# Reading an Interface One Replacement at a Time: A Minibinder on an SGNH Hydrolase Domain

The target is an SGNH hydrolase domain-containing protein from Enterobacterales; this enzyme family is named for the conserved serine, glycine, asparagine and histidine in its active site.

Target sequence: MARRYTIRPPHSTHSNGSRLSKHFVDTMCQLSTNRDVYLVRPIPEMGVDVPKTMARALMFGKPDHNISILLEEYHARHKVVWAAQDAAAAQCGVKILDPLPYLCHDGRCWGSKDGRPIYFDDDHLSEYGNKLLVPMFKEIFAAAASQ

The binder is a 64-residue minibinder: three strands followed by a helix.

Starting design: MFIAILREREDPGKIKVLEIRLVGGEFKPVSMADIENAENVMDPMLFRGLLELYRESERERRAQ

Folding the sequences together gives this model.
């Protein structure tokens, strides 16, 4: 996968990002006719195996080594997905669930909390990491209860 | 990759959780047929938060 895809007007009139968003949005609208649809923003990808990297840092006398990525890097990497999700929310009324307030602070998305990894590898949340998102998921059940 | 959660309004207990990926400039799955056929993502480690909320909801219903 190209790191980020710069959409340029080609000699044709179509834009790859624009077409992909339209197909995705059309499907999201179709699903929304009889479903509540929730789209979760991409979980930050740490770029290294978090528990393994933290264990190595401990072995070399760096027990407070915390893995993170810049929030700006996260947004640059996921801007196509965010744009598509935003378009679906605007056009179809699908709901967006945002994990960033639970995983990111001080301009960074963190791979650990309280000295413990919140990922079990480089891009999947551990059980501890998933528990941080419980408040985000409760919205789904609150909406169902009001019906 | 991101998660999509689909809850049927007429049967709110029916929840489908699927992964959607941007691969080669395309979202996958993206068609209605592919989404309907997509396997529900059931890795408890990855979706512990959702499972915990679902279990809490079940306990509240049973408690009156």
């Amino acid at each position: 996968m190209a790191r980020r895809y710069t959409i340029r007007p080609p000699h044709s009139t179509h834009s790859n990002g624009s077409r992909l968003s339209k197909h995705f949005v059309d499907t999201m609208c179709q699903l929304s006719t009889n479903r509540d649809v929730y789209l979760v923003r991409p979980i930050p990808e740490m770029g290294v195996d978090v528990p393994k990297t933290m264990a190595r840092a401990l072995m070399f006398g760096k027990p407070d080594h915390n893995i993170s990525i810049l929030l700006e890097e996260y947004h640059a990497r996921h801007k196509v997905v965010w744009a598509a999700q935003d378009a679906a929310a605007a056009q179809c009324g699908v709901k967006i669930l945002d994990p960033l307030p639970y995983l990111c602070h001080d301009g960074r998305c963190w791979g650990s909390k309280d000295g413990r990894p919140i990922y079990f590898d480089d891009d999947h949340l551990s059980e501890y990491g998933n528990k941080l998102l419980v408040p985000m998921f409760k919205e789904i059940f609150a909406a169902a209860a009001s019906q | 990759m991101f998660i999509a959660i689909l809850r049927e309004r007429e049967d709110p207990g029916k929840i489908k959780v699927l992964e959607i990926r941007l691969v080669g400039g395309e979202f996958k799955p993206v068609s209605m047929a592919d989404i309907e056929n997509a396997e529900n993502v059931m890795d408890p480690m990855l979706f512990r938060g959702l499972l915990e909320l679902y279990r809490e909801s079940e306990r509240e219903r049973r408690a009156q």

The site combines an exposed target strand, Arg35 to Val40, with greasy helix surfaces on either side. The binder's first strand pairs with that target strand, backbone to backbone. Its third strand lies near the target's His23, Phe24 and Thr27, and its helix runs beside the target's Phe137 and Phe141.

Nobody has measured binding here: the structures and the effects alike are computed by a structure prediction model. Each mutant is compared with the current lead, which at first is the starting design.

## 1. K28V

Binder Lys28 sits in the third strand and has no steady contact with the target. What happens when this charged side chain becomes a small, greasy one?

Prediction: the replacement is neutral, and the current lead stays. Val28 has no steady target contact either, which probably explains why so little changes.

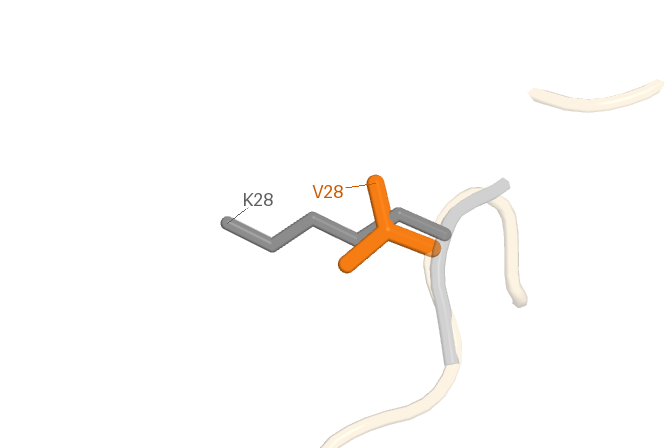
Close-up of K28V, with the old side chain in gray and the new one in orange; no target residue is close enough to be drawn. Throughout, dashed lines are the polar contacts of just the one model drawn; some don't hold up in repeat predictions, and the text doesn't count them.

## 2. F47V

Binder Phe47, on the helix, only grazes the target's Asn130. Does trimming this aromatic ring matter?

Prediction: the mutant scores level with the current lead, which is kept. Val47 has no steady contact. Elsewhere, binder Glu8 gains a salt bridge with the target's Arg35, while binder Leu50 loses its contact with the target's Phe141. The original touch was perhaps too light to count for much.

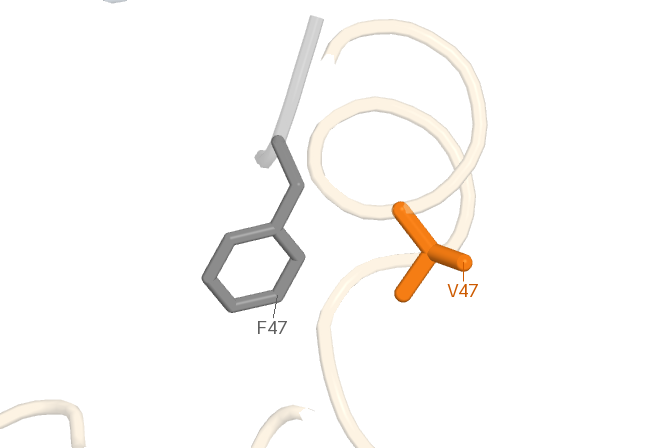
Close-up of F47V, the old binder laid onto the new pose; no target residue is close enough to be drawn.

## 3. R9W + M32K + F47L

Binder Arg9 follows the first strand. Its side chain hydrogen-bonds to the backbone of the target's Ser32, Thr33 and Arg35 and forms a salt bridge with Asp36, while its backbone pairs with Asn34. Binder Met32, in the third strand, lies against the target's Thr27, Gln30 and Leu31, and Phe47 grazes Asn130. Can all three be replaced together?

Prediction: the mutant is strongly disfavored by the calculation, and the current lead stays. Trp9 keeps the backbone pairing and a hydrogen bond to Asp36 but has no salt bridge, and Lys32 and Leu47 hold nothing steadily. The binder shifts, and its Val30 loses the target's His23, Phe24 and Thr27. Losing arginine's charge beside Asp36 may contribute, but the three effects cannot be separated here.

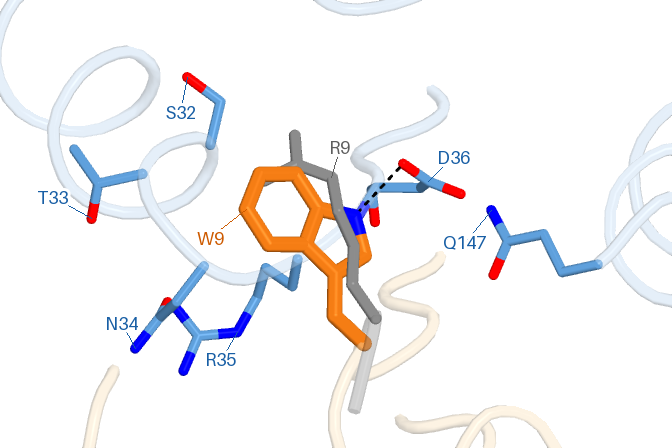
Close-up of R9W, with the target's Ser32, Thr33, Asn34, Arg35, Asp36 and Gln147.

## 4. E8D

Binder Glu8, in the first strand, lightly touches the target's Asn34 and Arg35. Is a shorter acid just as good?

Prediction: the score barely separates the two, so the change is neutral and the current lead stays. Asp8 still brushes Asn34 but no longer reaches Arg35. Both side chains carry a negative charge, which may be why the swap is tolerated.

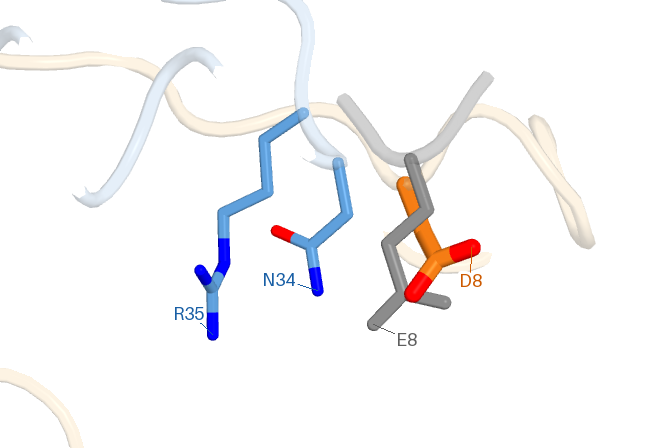
Close-up of E8D, with the target's Asn34 and Arg35.

## 5. I15V + M45A + E52Q

Binder Ile15, in the second strand, rests against the target's Phe141. On the helix, the backbone of Met45 hydrogen-bonds to the target's Asn130, and Glu52 skims Lys131 and Val134. What if all three are made smaller or lose their charge?

Prediction: no real effect is expected on binding, and the current lead stays. None of the new residues keeps a steady target contact. The lost contacts may each be worth little, although opposing effects could also cancel within the group.

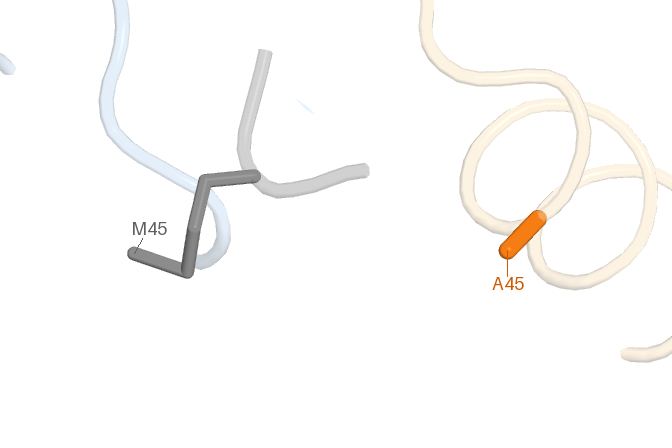
Close-up of M45A, the old binder laid onto the new pose; no target residue is close enough to be drawn.

## 6. G49A

Binder Gly49, on the helix, lightly touches the target's Asn130, Val134 and Phe137. Is there anything to gain from one extra methyl group?

Prediction: the calculation finds the mutant equivalent to the current lead, which is retained. Ala49 makes no steady contact, though nearby binder Leu46 now meets the target's Phe137. The added group is probably too small to shift the balance.

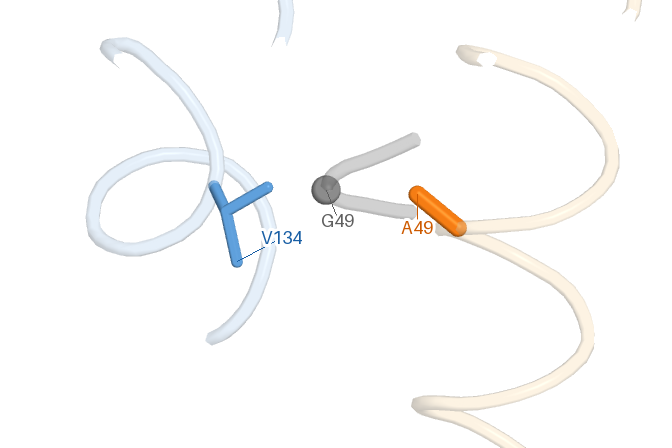
Close-up of G49A, the old binder laid onto the new pose, with the target's Val134.

## 7. V30P

Binder Val30, in the third strand, lies against the target's His23 and Phe24, and its backbone hydrogen-bonds to Thr27. Can proline stand in?

Prediction: the replacement is expected to be strongly deleterious, so the current lead stays. Pro30 keeps Phe24 and the bond to Thr27, yet the whole binder shifts. Binder Ile15 loses the target's Phe141, and Leu22 loses Val80. Proline's rigid ring may fit poorly at this point in the strand.

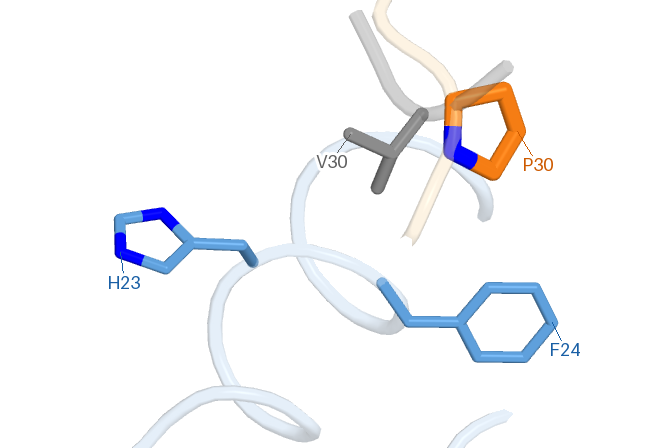
Close-up of V30P, with the target's His23 and Phe24.

## 8. M32K

Binder Met32 touches the target's Thr27, Gln30 and Leu31. What does lysine do here on its own?

Prediction: binding is impaired by a wide margin in the model, and the current lead stays. Lys32 has no steady target contact. The backbone pairing between binder Arg9 and the target's Asn34 also disappears. A likely reason is that a charged side chain cannot replace methionine's greasy contact near Leu31. This single replacement is therefore a plausible contributor to the poor score of R9W + M32K + F47L.

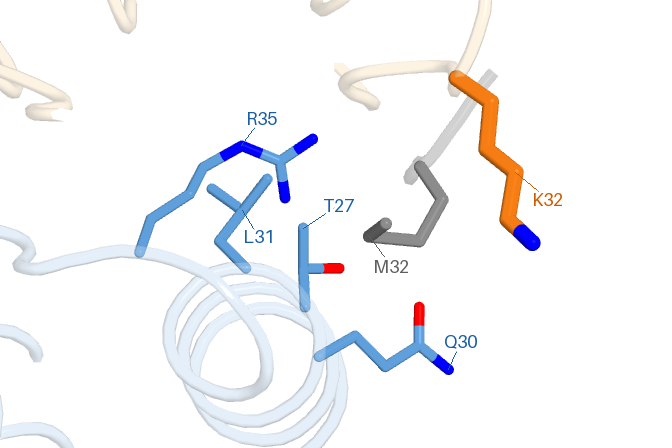
Close-up of M32K, with the target's Thr27, Gln30, Leu31 and Arg35.

## 9. F27L + E52L + L53F

Binder Phe27, in the third strand, sits among the target's Phe24, Val81 and Ala84. On the helix, Glu52 skims Lys131 and Val134, while Leu53 rests on Val134, Phe137, Lys138 and Phe141. Does redistributing the greasy bulk help?

Prediction: the mutant is inferior by the score, and the current lead stays. Leu27 keeps only Phe24, Leu52 gains Lys131, and Phe53 holds the same four residues as before. The smaller side chain at position 27 may fill its pocket less well, but no single replacement can be blamed with certainty.

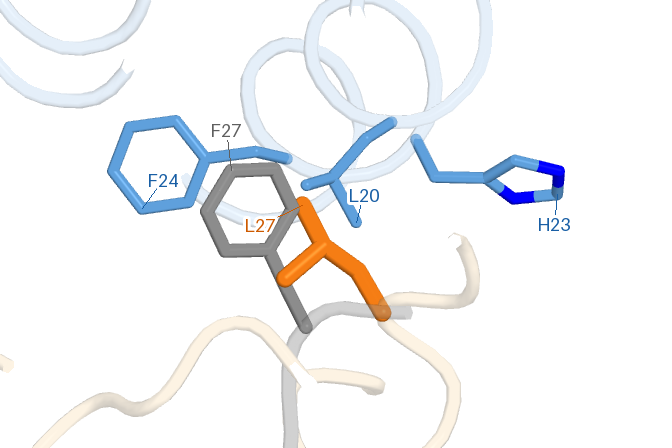
Close-up of F27L, the old binder laid onto the new pose, with the target's Leu20, His23 and Phe24.

## 10. E26L

Binder Glu26, at the start of the third strand, lies against the target's Leu20. Would a greasy partner suit that leucine better?

Prediction: the calculation favors neither version, and the current lead stays. Leu26 touches the same target residue. Because the contact is already there, the change of chemistry may add little.

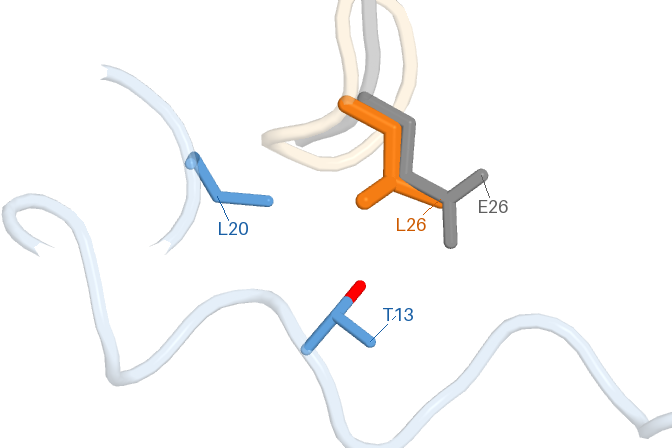
Close-up of E26L, with the target's Thr13 and Leu20.

## 11. L46D

Binder Leu46, on the helix, rests against the target's His124. What if it becomes a short acid?

Prediction: the replacement is neutral, leaving the current lead in place. Asp46 has no steady contact. Elsewhere, binder Arg7 gains the target's Ala143 and Leu51 gains Phe141, while Ile15 loses Phe141. These exchanges may offset the lost contact.

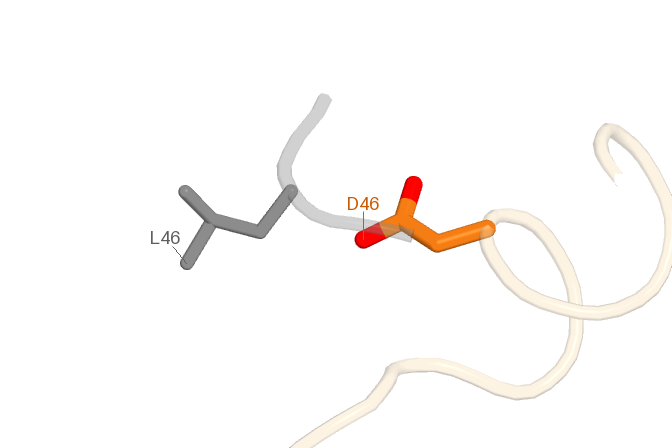
Close-up of L46D, the old binder laid onto the new pose; no target residue is close enough to be drawn.

## 12. R48K

Binder Arg48, on the helix, lies along the target's Glu127 and Asn130. Does it matter which positive side chain sits here?

Prediction: hardly at all, according to the score, so the current lead stays. Lys48 loses both steady contacts. It does keep the positive charge in the neighborhood of Glu127, which may be enough.

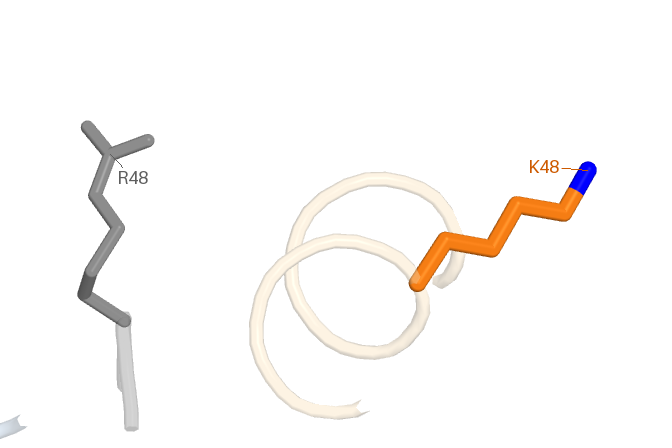
Close-up of R48K, the old binder laid onto the new pose; no target residue is close enough to be drawn.

## 13. M45Y

Binder Met45, at the start of the helix, makes a backbone hydrogen bond to the target's Asn130. Can a large aromatic side chain do more?

Prediction: the mutant is rated about even with the current lead, which stays. Tyr45 now lies against the target's Ser126, Glu127 and Asn130. The contacts do not explain why this added surface brings no gain.

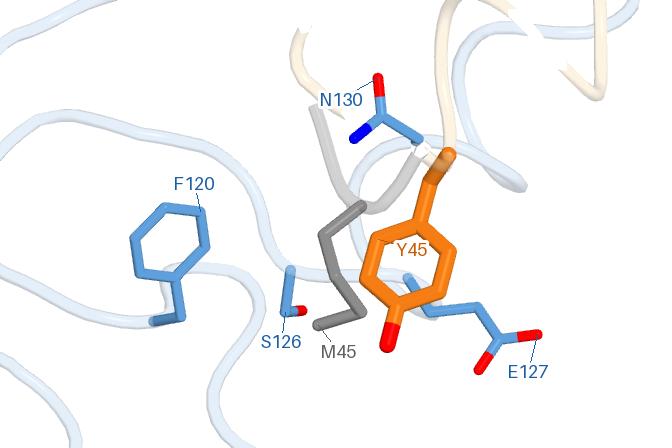
Close-up of M45Y, with the target's Phe120, Ser126, Glu127 and Asn130.

## 14. F2Y + I5L + L22D

Binder Phe2 touches the target's Phe24, Pro42, Val81 and Gln85. Ile5, in the same first strand, pairs with Tyr38 through its backbone and rests on Tyr38, Phe137 and Ile140. Leu22, in the second strand, covers Val80 and Val81. How do three changes of shape and polarity fare together?

Prediction: the combination is predicted to impair binding severely, and the current lead stays. Tyr2 loses only Gln85, Leu5 keeps all its contacts, and Asp22 merely skims Val81. The binder shifts, and its Val30 leaves the target's His23. The contacts do not show which replacement is responsible.

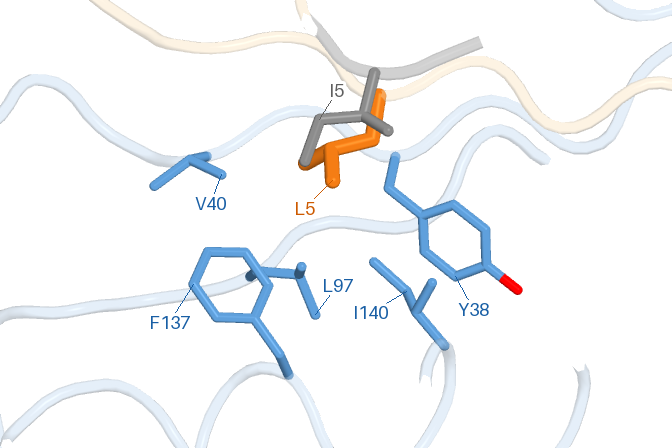
Close-up of I5L, with the target's Tyr38, Val40, Leu97, Phe137 and Ile140.

## 15. I5L + R7M + F27Y

Binder Ile5 holds the target's Tyr38, Phe137 and Ile140. Arg7, also in the first strand, pairs with Asp36 through its backbone, while its side chain hydrogen-bonds to the backbone of Ile140 and lies against Ile140 and Ala144. Phe27 sits among Phe24, Val81 and Ala84. Can all three positions change?

Prediction: the mutant is far inferior by the score, and the current lead stays. Leu5 keeps its backbone bond but touches only Phe137. Met7 keeps only its backbone bond, and Tyr27 moves to the target's Ile7 and Leu20 as the binder shifts. Tyrosine's polar hydroxyl may suit the greasy pocket poorly, though the shared blame cannot be divided.

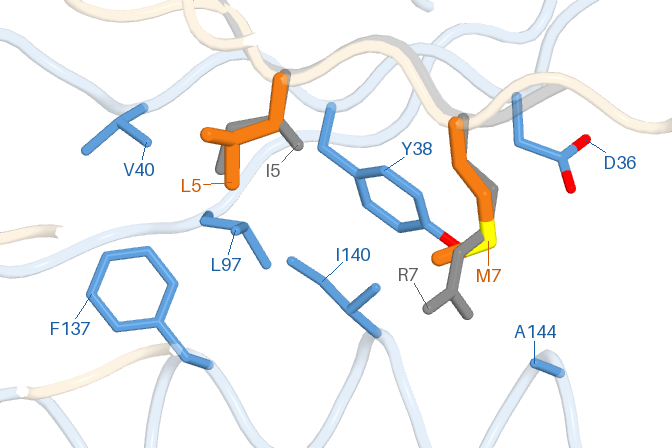
Close-up of I5L and R7M, with the target's Asp36, Tyr38, Val40, Leu97, Phe137, Ile140 and Ala144.

## 16. L22E + G49V + Y54W

Binder Leu22 covers the target's Val80 and Val81, Gly49 grazes Asn130, Val134 and Phe137, and Tyr54, on the helix, rests on Phe141. What follows from adding an acid in the strand and bulk on the helix?

Prediction: the mutant is predicted to improve binding and becomes the current lead, carrying all three replacements. Glu22 only skims Leu20, Val80 and Val81. Val49 settles on Asn130, Trp54 stays on Phe141, and binder Leu46 gains Phe137. The extra greasy surface on the helix may help, but the credit belongs to the group.

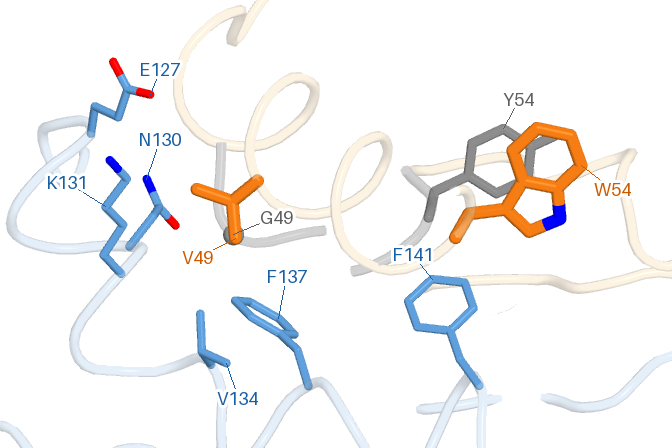
Close-up of G49V and Y54W, with the target's Glu127, Asn130, Lys131, Val134, Phe137 and Phe141.

## 17. I20W + E39D + W54Q

In the current lead, binder Ile20, in the second strand, grazes the target's Phe24. Glu39, in a loop, touches nothing steadily, and Trp54 rests on Phe141. Does a large aromatic ring do better in the strand than on the helix?

Prediction: the trade is neutral overall, so the current lead stays. Trp20 lies on the target's Phe24, Thr27 and Met28, Asp39 remains without contact, and Gln54 still touches Phe141. Binder Val30, however, loses His23, Phe24 and Thr27, which may cancel what tryptophan's large surface adds.

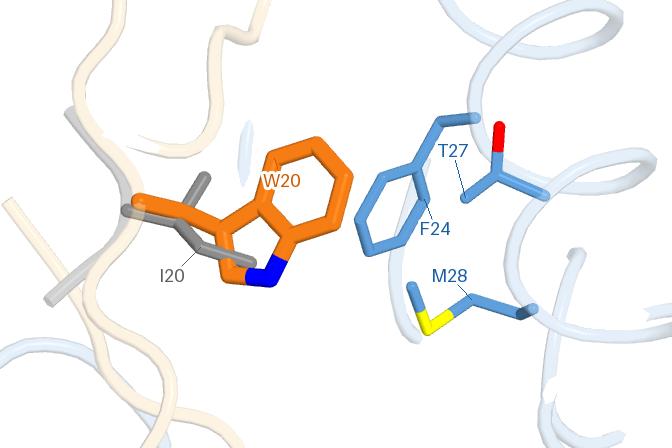
Close-up of I20W, with the target's Phe24, Thr27 and Met28.

## 18. D34P

Binder Asp34, at the end of the third strand, has no steady target contact. What does proline do here?

Prediction: the replacement is beneficial by the score, and the mutant becomes the current lead. Pro34 does not touch the target steadily either. Binder Arg7 gains a salt bridge with the target's Asp36 and contacts with Ala143 and Ala144, while Val30 loses His23 and Phe24. The contacts do not directly explain the gain.

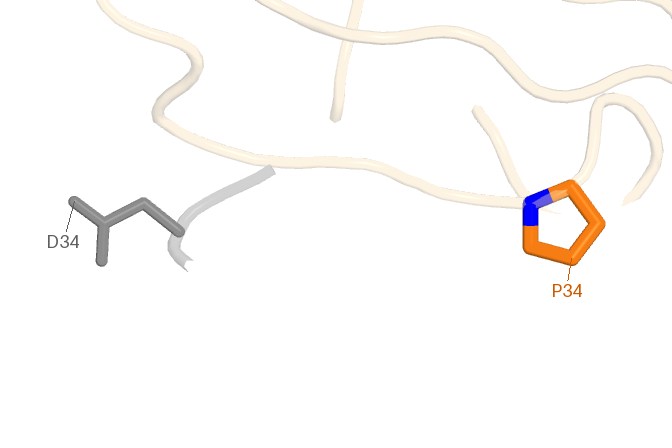
Close-up of D34P, the old binder laid onto the new pose; no target residue is close enough to be drawn.

## The best design

The best design carries L22E, G49V, Y54W and D34P. It is predicted to be far superior to the starting design, with a confidently modelled interface.

Final design: MFIAILREREDPGKIKVLEIREVGGEFKPVSMAPIENAENVMDPMLFRVLLELWRESERERRAQ

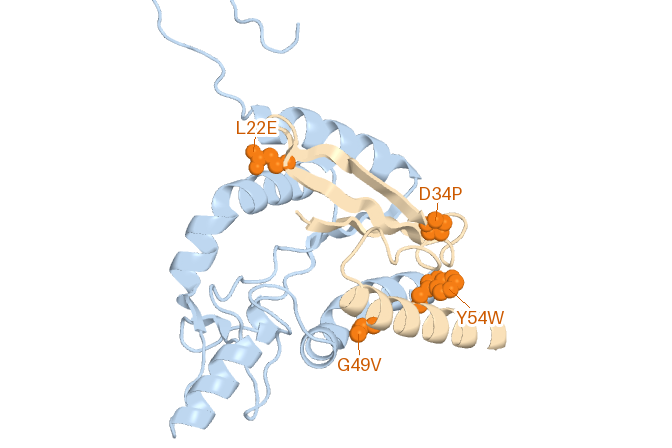
The whole final complex, target in pale blue and binder in pale orange, with the side chains that differ from the start as orange spheres.

## What this target wants from a binder

The predictions favor a first strand that pairs with the target's exposed strand. In the best design, the backbones of binder Ile3, Ile5, Arg7 and Arg9 bond to the target's Val40, Tyr38, Asp36 and Asn34. Arginine at 7 and 9 also offers positive charge to Asp36. Mutants that lose either arginine score far worse, but always alongside other replacements, so keeping both is prudent rather than proven. The same caution covers Ile5, whose change to leucine appears only in two poor combinations.

Position 27 appears to want a large, purely greasy side chain among the target's Phe24, Val81 and Ala84. Leucine and tyrosine both appear there in losing groups, never alone.

On the helix, greasy residues at 50, 53 and 54 cover the target's Phe137 and Phe141. Valine at 49 and tryptophan at 54 belong to a favored group, though glutamine at 54 appears in a neutral one. Positions 45, 46 and 48 look tolerant, so they are reasonable places to adjust other properties.

The clearest warnings come from single replacements in the third strand: avoid lysine at 32 and proline at 30. Both were tested on the starting design, and neither Val30 nor Met32 keeps a steady contact in the best one, so their importance there is less certain. Proline at 34 is favored, which shows that its effect depends on position. Glutamate at 22 is acceptable within a favored group, while aspartate there appears only in a poor one, so the calculation leaves the value of an acid at that position open.